# Design review of a minibinder against a UspA domain-containing protein

The target was a UspA domain-containing protein from Gleimia, possibly a single domain of it.

Target sequence: MAIVMSFHGNEESVMALRMAVQTAEVKNTSLEVLVAARNDFKDSKTESDALETLWNELENVKVPFRVSNAPVGVSVAESVLELAREVQAEMIVLGLRQGGSRITDLGVNASRILLDAPCPVLTTTQFGLF

Starting 87-residue binder: MFKITGYKVFKTDDFSYLKVSFIDEDGDEEKLSVILRDDDEISLDTDSSGKKYSKEQIKEILKRLLEEVKDDEEAKEVVERILKLLD

Here is the predicted structure of the unmutated complex.
Amino acid sequence: MAIVMSFHGNEESVMALRMAVQTAEVKNTSLEVLVAARNDFKDSKTESDALETLWNELENVKVPFRVSNAPVGVSVAESVLELAREVQAEMIVLGLRQGGSRITDLGVNASRILLDAPCPVLTTTQFGLF
Amino acid sequence: MFKITGYKVFKTDDFSYLKVSFIDEDGDEEKLSVILRDDDEISLDTDSSGKKYSKEQIKEILKRLLEEVKDDEEAKEVVERILKLLD
Repeated sequence: MAIVMSFHGNEESVMALRMAVQTAEVKNTSLEVLVAARNDFKDSKTESDALETLWNELENVKVPFRVSNAPVGVSVAESVLELAREVQAEMIVLGLRQGGSRITDLGVNASRILLDAPCPVLTTTQFGLF
Repeated sequence: MFKITGYKVFKTDDFSYLKVSFIDEDGDEEKLSVILRDDDEISLDTDSSGKKYSKEQIKEILKRLLEEVKDDEEAKEVVERILKLLD
């Protein structure tokens, strides 16, 4: 059984990664980290910075983990859902960017994951719990 | 002459990430980041210093790193693959 999350190098995905690590450690389960497709990054420098951040966050993680890269040309939602089915995910941890208004504008990918997930979805924001 | 001061390797099934810390010929501390992709494409970036190195300088940095990683099989494999692709 595995905890699945996608990593994009932004604040909300860093918080989601930390929650996914904690969740996997508490449940004594494995972690699947799906790195955004290379074309989803602004440039290679931004991608490199994200990978370094990911590496630093995973450096001392005690649970088994696997890192994979989302394929180019496949939406974030489709990539996450396919991985969750493939590994029979116990949970998806989803980082949401909380906007300036009270109503969070859920993007197409977040909405699709929440509606189609084959397992529970735990959401976080760039501000952590809540 | 380039002096290696450190390195980090992050190898996954789909890509490898290498970061090399070094002192360049001007005495500046700099870093080189390399993404080695599953399809044998590589991306090379320096940190935000704005400093650029030639392909030959990058190969020299990596050849020096190869001497430092001879006992680290994972890093050695990644560095050798990158060097082969730069040829």

The site combined helical target residues (R38 and a face running from S44 to N56) with strand residues V35 and V67 to N69. The binder met it mainly with four strands. All structures and effects on binding here were model predictions, not measurements. Each trial made substitutions in the incumbent, the best binder so far, and was compared with it.

Trial 1. For D14Q with I35H, the predicted change in binding was a large decrease. Loop residue D14 had hydrogen-bonded to the backbone of target N69, and I35, in strand 3, had rested against target E47, S48 and L51. The variant could not be placed reliably, and either substitution could have been responsible.

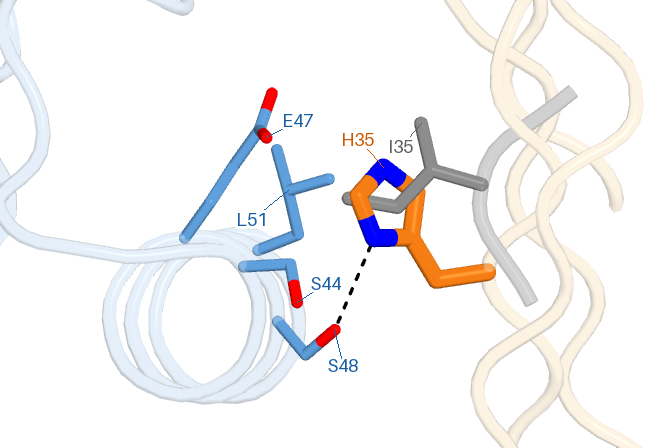
I35H near target S44, E47, S48 and L51, with the old side chain gray, the new one orange and target residues blue. In every panel, a dashed line is a polar contact in that particular model; the text goes by what most predictions agree on, which may be fewer bonds.

Trial 2. F10L, in strand 1, left the design a stronger predicted binder and was kept. Phenylalanine had contacted target L54, W55 and V67, whereas leucine reached only V67. Elsewhere, binder K8 gained a salt bridge to target E52, and binder D39 lost one to target R38. The smaller hydrophobic side chain may have let the strand settle better.

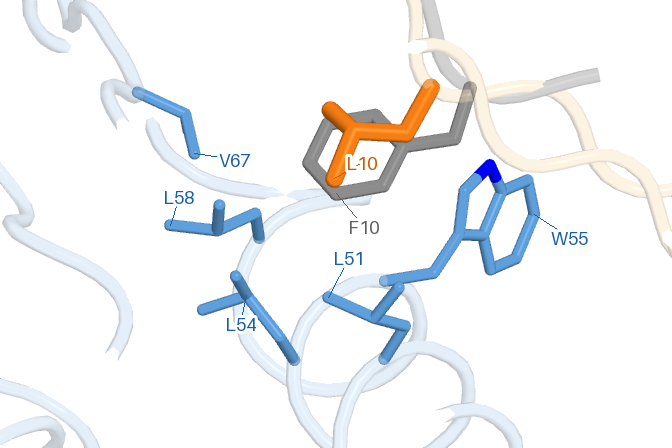
F10L with target L51, L54, W55, L58 and V67.

Trial 3. The modelled interaction of the V9L, D45V variant lost strength against the incumbent. Position 9 kept its backbone hydrogen bond to target W55. In strand 4, valine still touched target S44 and K45 but could not make aspartate's hydrogen bond to S44. New contacts, including binder L10 with target L54, did not compensate.

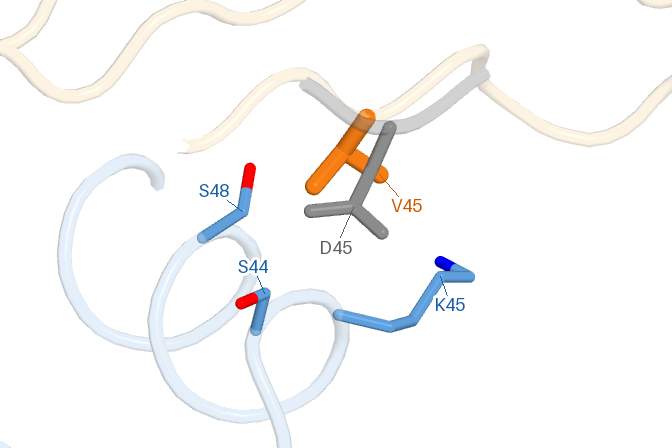
D45V with target S44, K45 and S48.

Trial 4. D45V alone brought a large decrease in predicted binding. The hydrogen bond to target S44 again disappeared, a plausible cost in this background. The milder loss in trial 3 suggested that V9L had offset some of the damage.

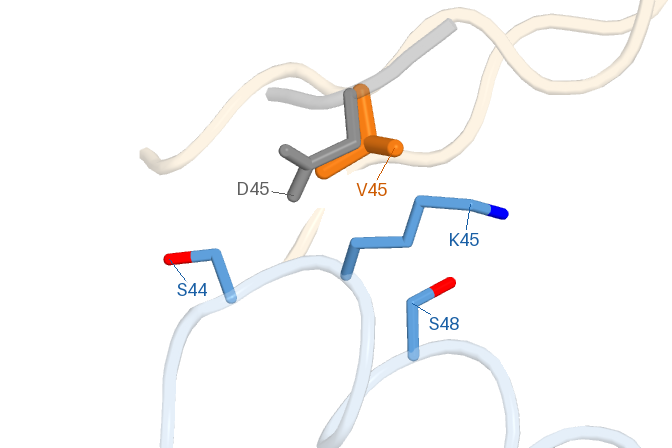
D45V beside target S44, K45 and S48.

Trial 5. K31I, in strand 3, made the design a much weaker predicted binder, with no dependable pose. Lysine had only grazed target E52, so direct contact hardly explained the loss. Its positive charge may have mattered near that acidic residue.

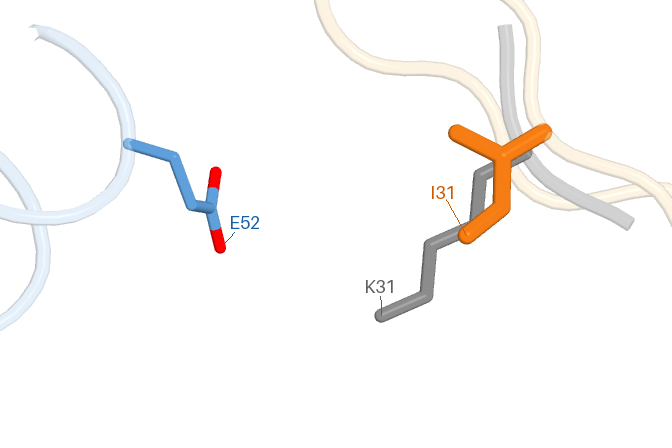
K31I with target E52.

Trial 6. The T46V variant's computed interaction lost strength against the incumbent. This strand 4 threonine had brushed target K45, and valine made no lasting contact. So small a change left the result largely unexplained.

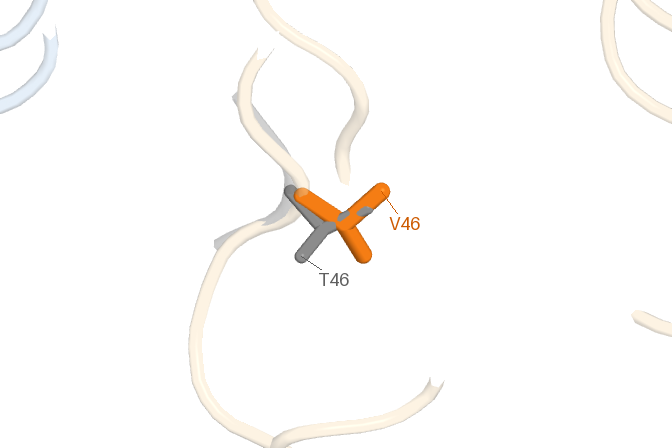
T46V, with no target residue close enough to be drawn.

Trial 7. For T12I, predicted binding decreased sharply. The loop threonine had lain against target V67, and the variant had no reliable pose. Despite the hydrophobic neighbor, the loop may have needed threonine's small size or its hydroxyl.

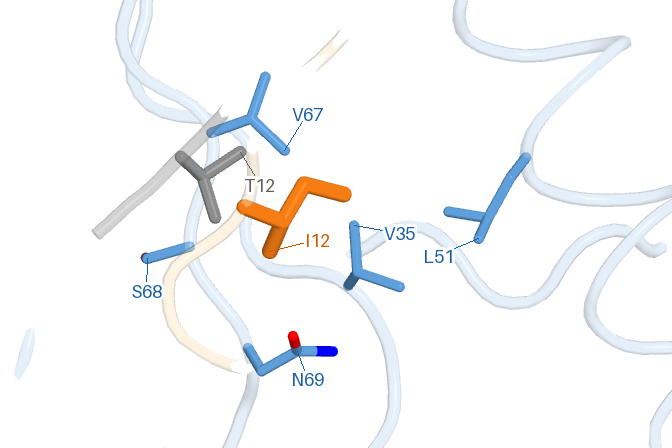
T12I with target V35, L51, V67, S68 and N69.

Trial 8. K19I with D45E left a far weaker binder in the model. In strand 2, isoleucine still touched target E52 but gave up lysine's salt bridge, while glutamate preserved the hydrogen bond to target S44. Binder K31 took over pairing with E52 from K8, and binder F15 lost target V35. Neither substitution could be blamed separately.

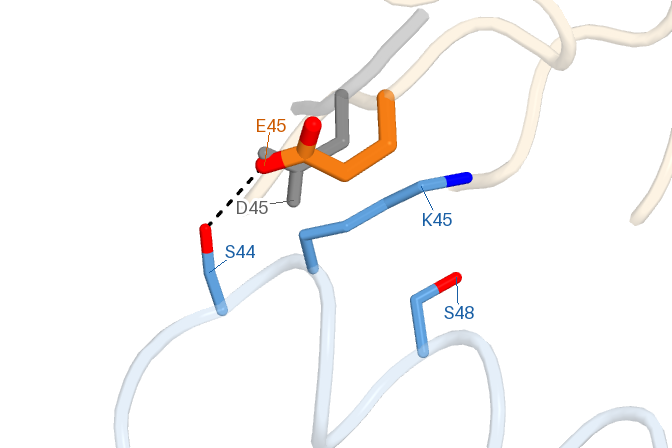
D45E with target S44, K45 and S48.

Trial 9. The predicted interaction of the K19N, S43D variant gained strength over the incumbent, and both substitutions were carried forward. In strand 4, serine had scarcely reached target S44, whereas aspartate lay against it and formed a salt bridge with target R38. Asparagine gave up the salt bridge to target E52, but binder K31 formed one instead. Binder D47 also lost an unfavorable approach to target D49. Better charge matching was a plausible cause, though neither substitution was tested alone.

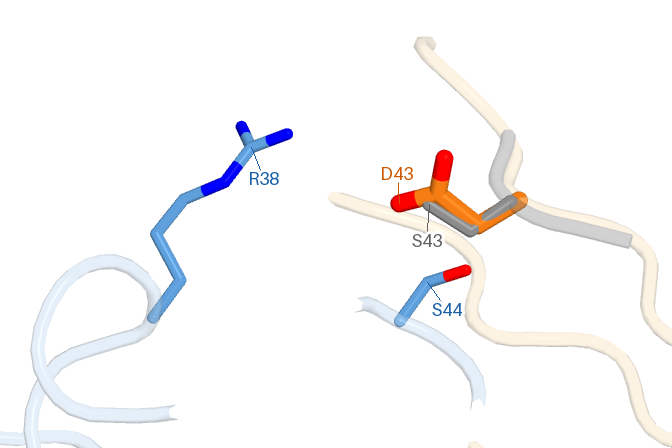
S43D with target R38 and S44.

Trial 10. Together, V9I, L10Q, R37G and E41D produced a large decrease in expected binding, with no trustworthy pose. L10Q put a polar group where leucine had met target V67, and R37G removed a salt bridge to target E47. E41D shortened a partner of target R38, while V9I altered the residue whose backbone bonded to target W55. Their effects could not be separated.

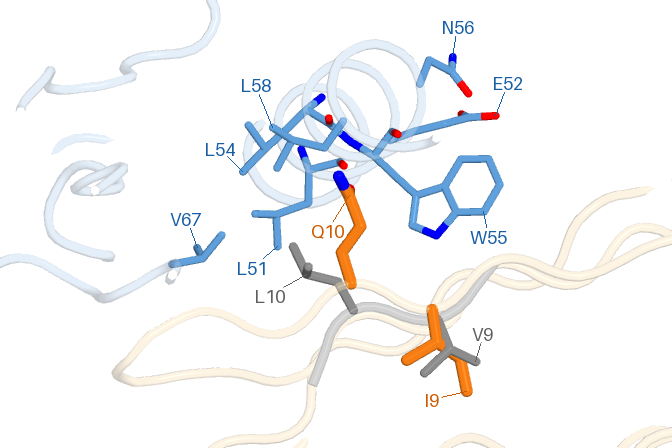
L10Q and V9I, laid onto the earlier design's pose, with target L51, E52, L54, W55, N56, L58 and V67.

Trial 11. I35T left the design a much weaker predicted binder that could not be placed with confidence. Threonine kept the branching but was smaller and more polar. Covering target E47, S48 and L51 probably required isoleucine's shape and nonpolar bulk.

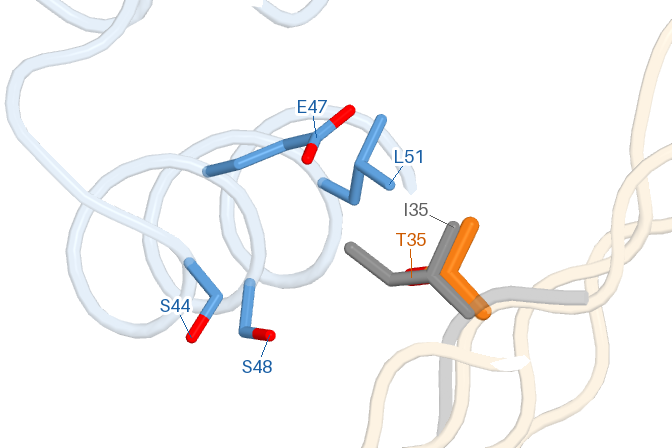
I35T with target S44, E47, S48 and L51.

Trial 12. The L10T variant's modelled interaction lost much of the incumbent's strength, and its pose was uncertain. Leucine had contacted target V67. Since phenylalanine had also supported a pose, threonine was probably too short or too polar for this hydrophobic patch.

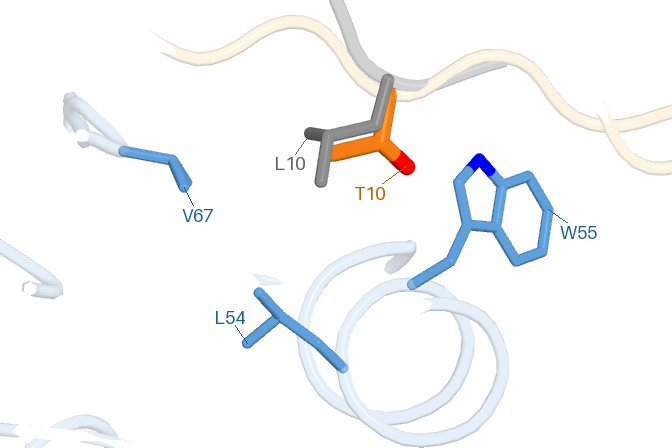
L10T, laid onto the earlier design's pose, with target L54, W55 and V67.

Trial 13. For L10H with D45M, the computed change in binding was a large decrease. Histidine touched target W55 instead of V67, and methionine lacked the hydrogen bond to target S44. Binder K8 lost target E52 and W55, and binder V9 lost its backbone bond to W55, suggesting that strand 1 had shifted.

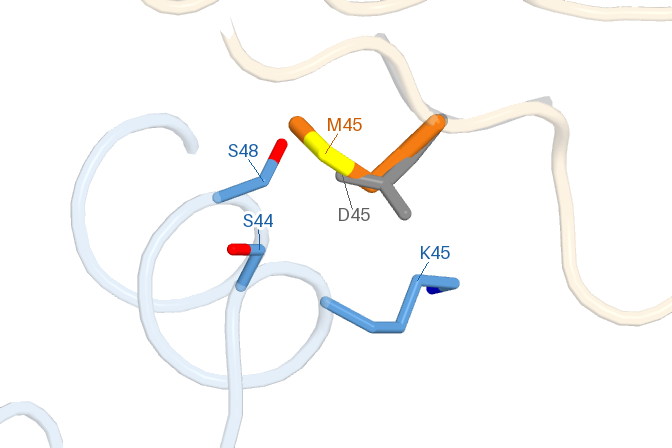
D45M with target S44, K45 and S48.

Trial 14. K8L with D43Q left a far weaker predicted binder, without a credible pose. K8, in strand 1, had paired with target E52, lain against W55 and hydrogen-bonded to N56, while binder D43 had paired with target R38. Both replacements removed a charge, and either could have mattered.

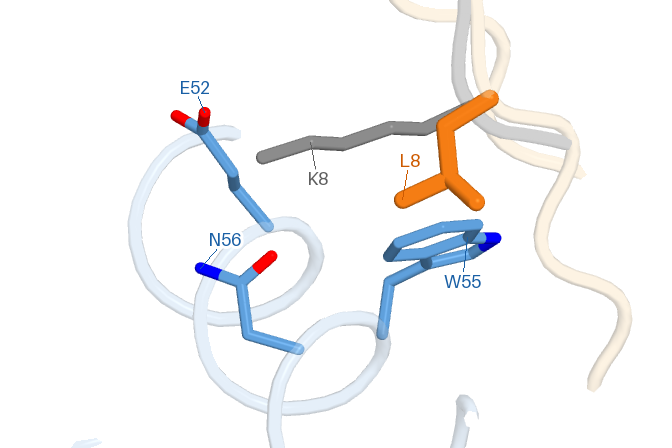
K8L, laid onto the earlier design's pose, with target E52, W55 and N56.

Trial 15. The variant carrying T12D, N19F, R37I and E41S lost considerable predicted strength against the incumbent, and no pose was reliable. It placed a charge by target V67 and a bulky ring by target E52, and removed side chains that had formed salt bridges with target E47 and R38. No single cause could be identified.

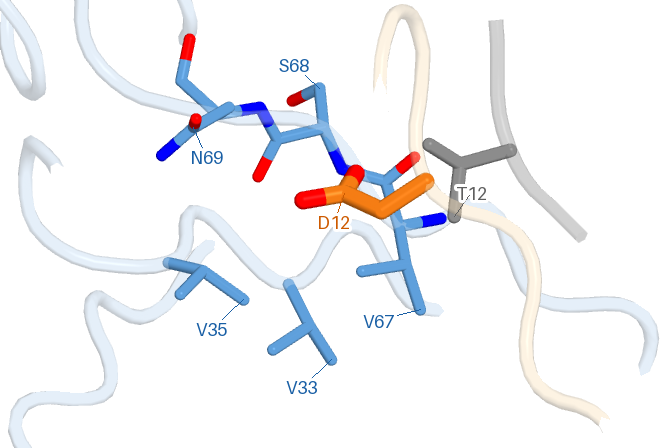
T12D, laid onto the earlier design's pose, with target V33, V35, V67, S68 and N69.

Trial 16. L10V with T12H gave a steep decrease in predicted binding and no dependable pose. Both original residues had contacted target V67. Shortening one while enlarging the other may have spoiled the fit around it.

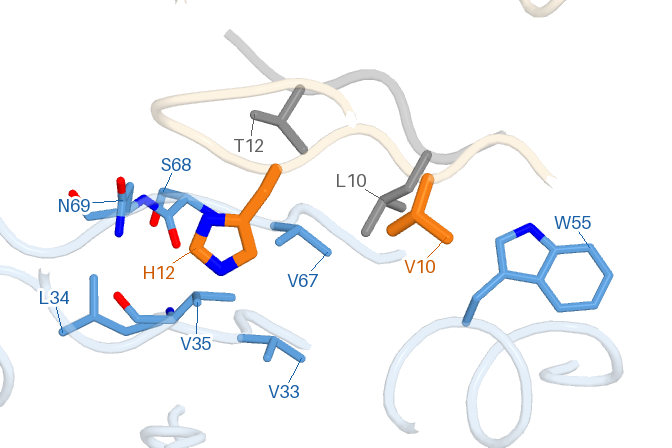
T12H and L10V, laid onto the earlier design's pose, with target V33, L34, V35, W55, V67, S68 and N69.

Trial 17. Y17F, D39N, L44I and D45V together made the design a stronger predicted binder, and all were kept. In strand 2, phenylalanine retained tyrosine's contacts with target S48, L51 and E52, so the hydroxyl seemed dispensable. Positions 39 and 44 made no stable target contact before or after. Valine lost the hydrogen bond to target S44 but now also reached S48. Binder L10 gained target L54, although binder D43 came near the like-charged target E47. D45V had been harmful in trial 4, so its effect apparently depended on the surrounding sequence, and no one substitution could take the credit.

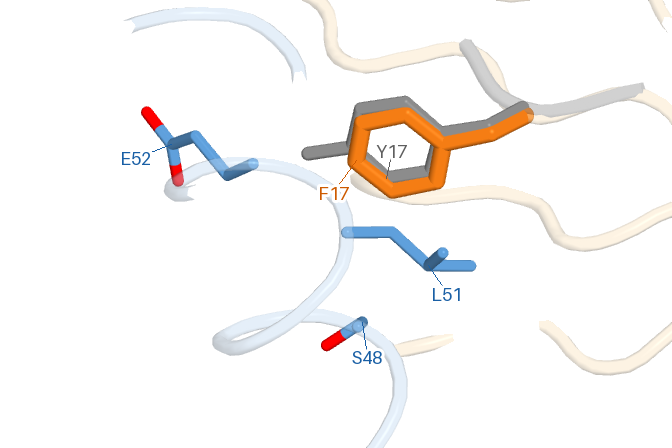
Y17F with target S48, L51 and E52.

Trial 18. The K8G variant's computed interaction lost a great deal of strength against the incumbent. Glycine only grazed target W55 and gave up the salt bridge to E52 and the hydrogen bond to N56. Lysine's length and charge probably both contributed, and a new hydrogen bond from binder S33 to target S48 did not make up the loss.

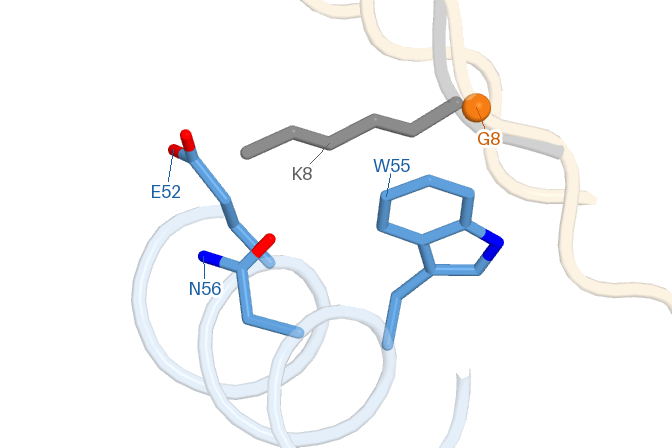
K8G with target E52, W55 and N56.

Trial 19. For F15N, F17E, K31D and I35L, predicted binding decreased greatly, and the pose was unreliable. Both strand 2 rings covering target L51 became polar side chains, and I35L reshaped another contact with it. F17E and K31D also put negative charges near target E52. Lost packing and repulsion were both plausible causes.

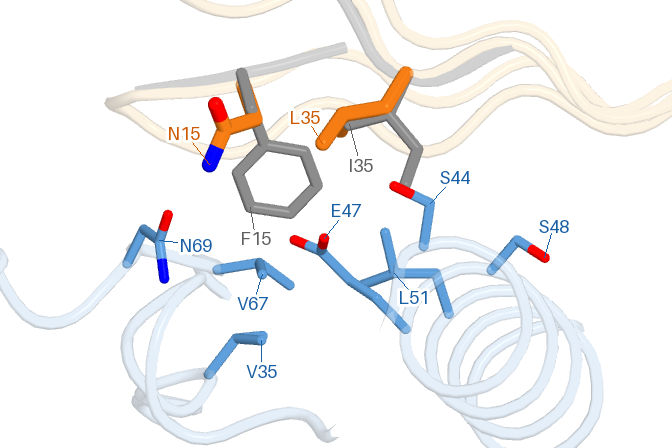
F15N and I35L, laid onto the earlier design's pose, with target V35, S44, E47, S48, L51, V67 and N69.

The best design came from trial 17 and carried F10L, Y17F, K19N, D39N, S43D, L44I and D45V. Its interface was modelled with confidence, and its predicted binding was far better than the start's.

Final sequence: MFKITGYKVLKTDDFSFLNVSFIDEDGDEEKLSVILRDNDEIDIVTDSSGKKYSKEQIKEILKRLLEEVKDDEEAKEVVERILKLLD

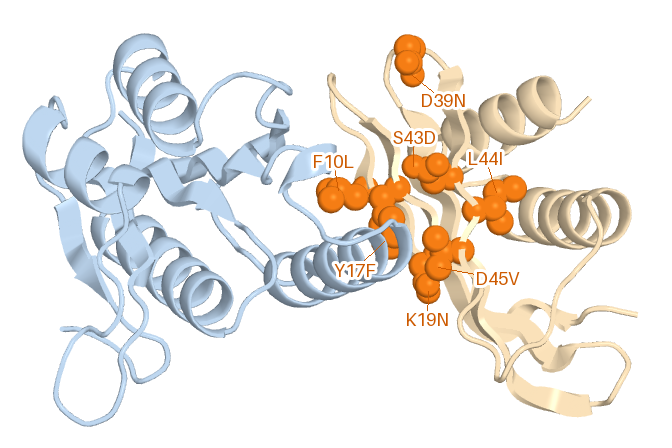
The final complex, with the target pale blue, the binder pale orange and side chains that differ from the start as orange spheres.

For this target, the predictions favored a hydrophobic center: binder F15, F17 and I35 around target L51, and binder L10 against target L54 and V67. Leucine was preferred at position 10, as were isoleucine at 35 and the small threonine at 12. Binder D14 and V9 added hydrogen bonds to target N69 and W55.

Around that center, the predictions favored complementary charges, most clearly lysines at binder positions 8 and 31 near target E52. Binder R37, E41 and D47 paired with target E47, R38 and K45, respectively, though these pairs were never tested singly. They disfavored polar replacements in the center, larger residues at position 12 and loss of either lysine. Valine at position 45 appeared in a favored design only alongside other changes and should not be assumed to help alone.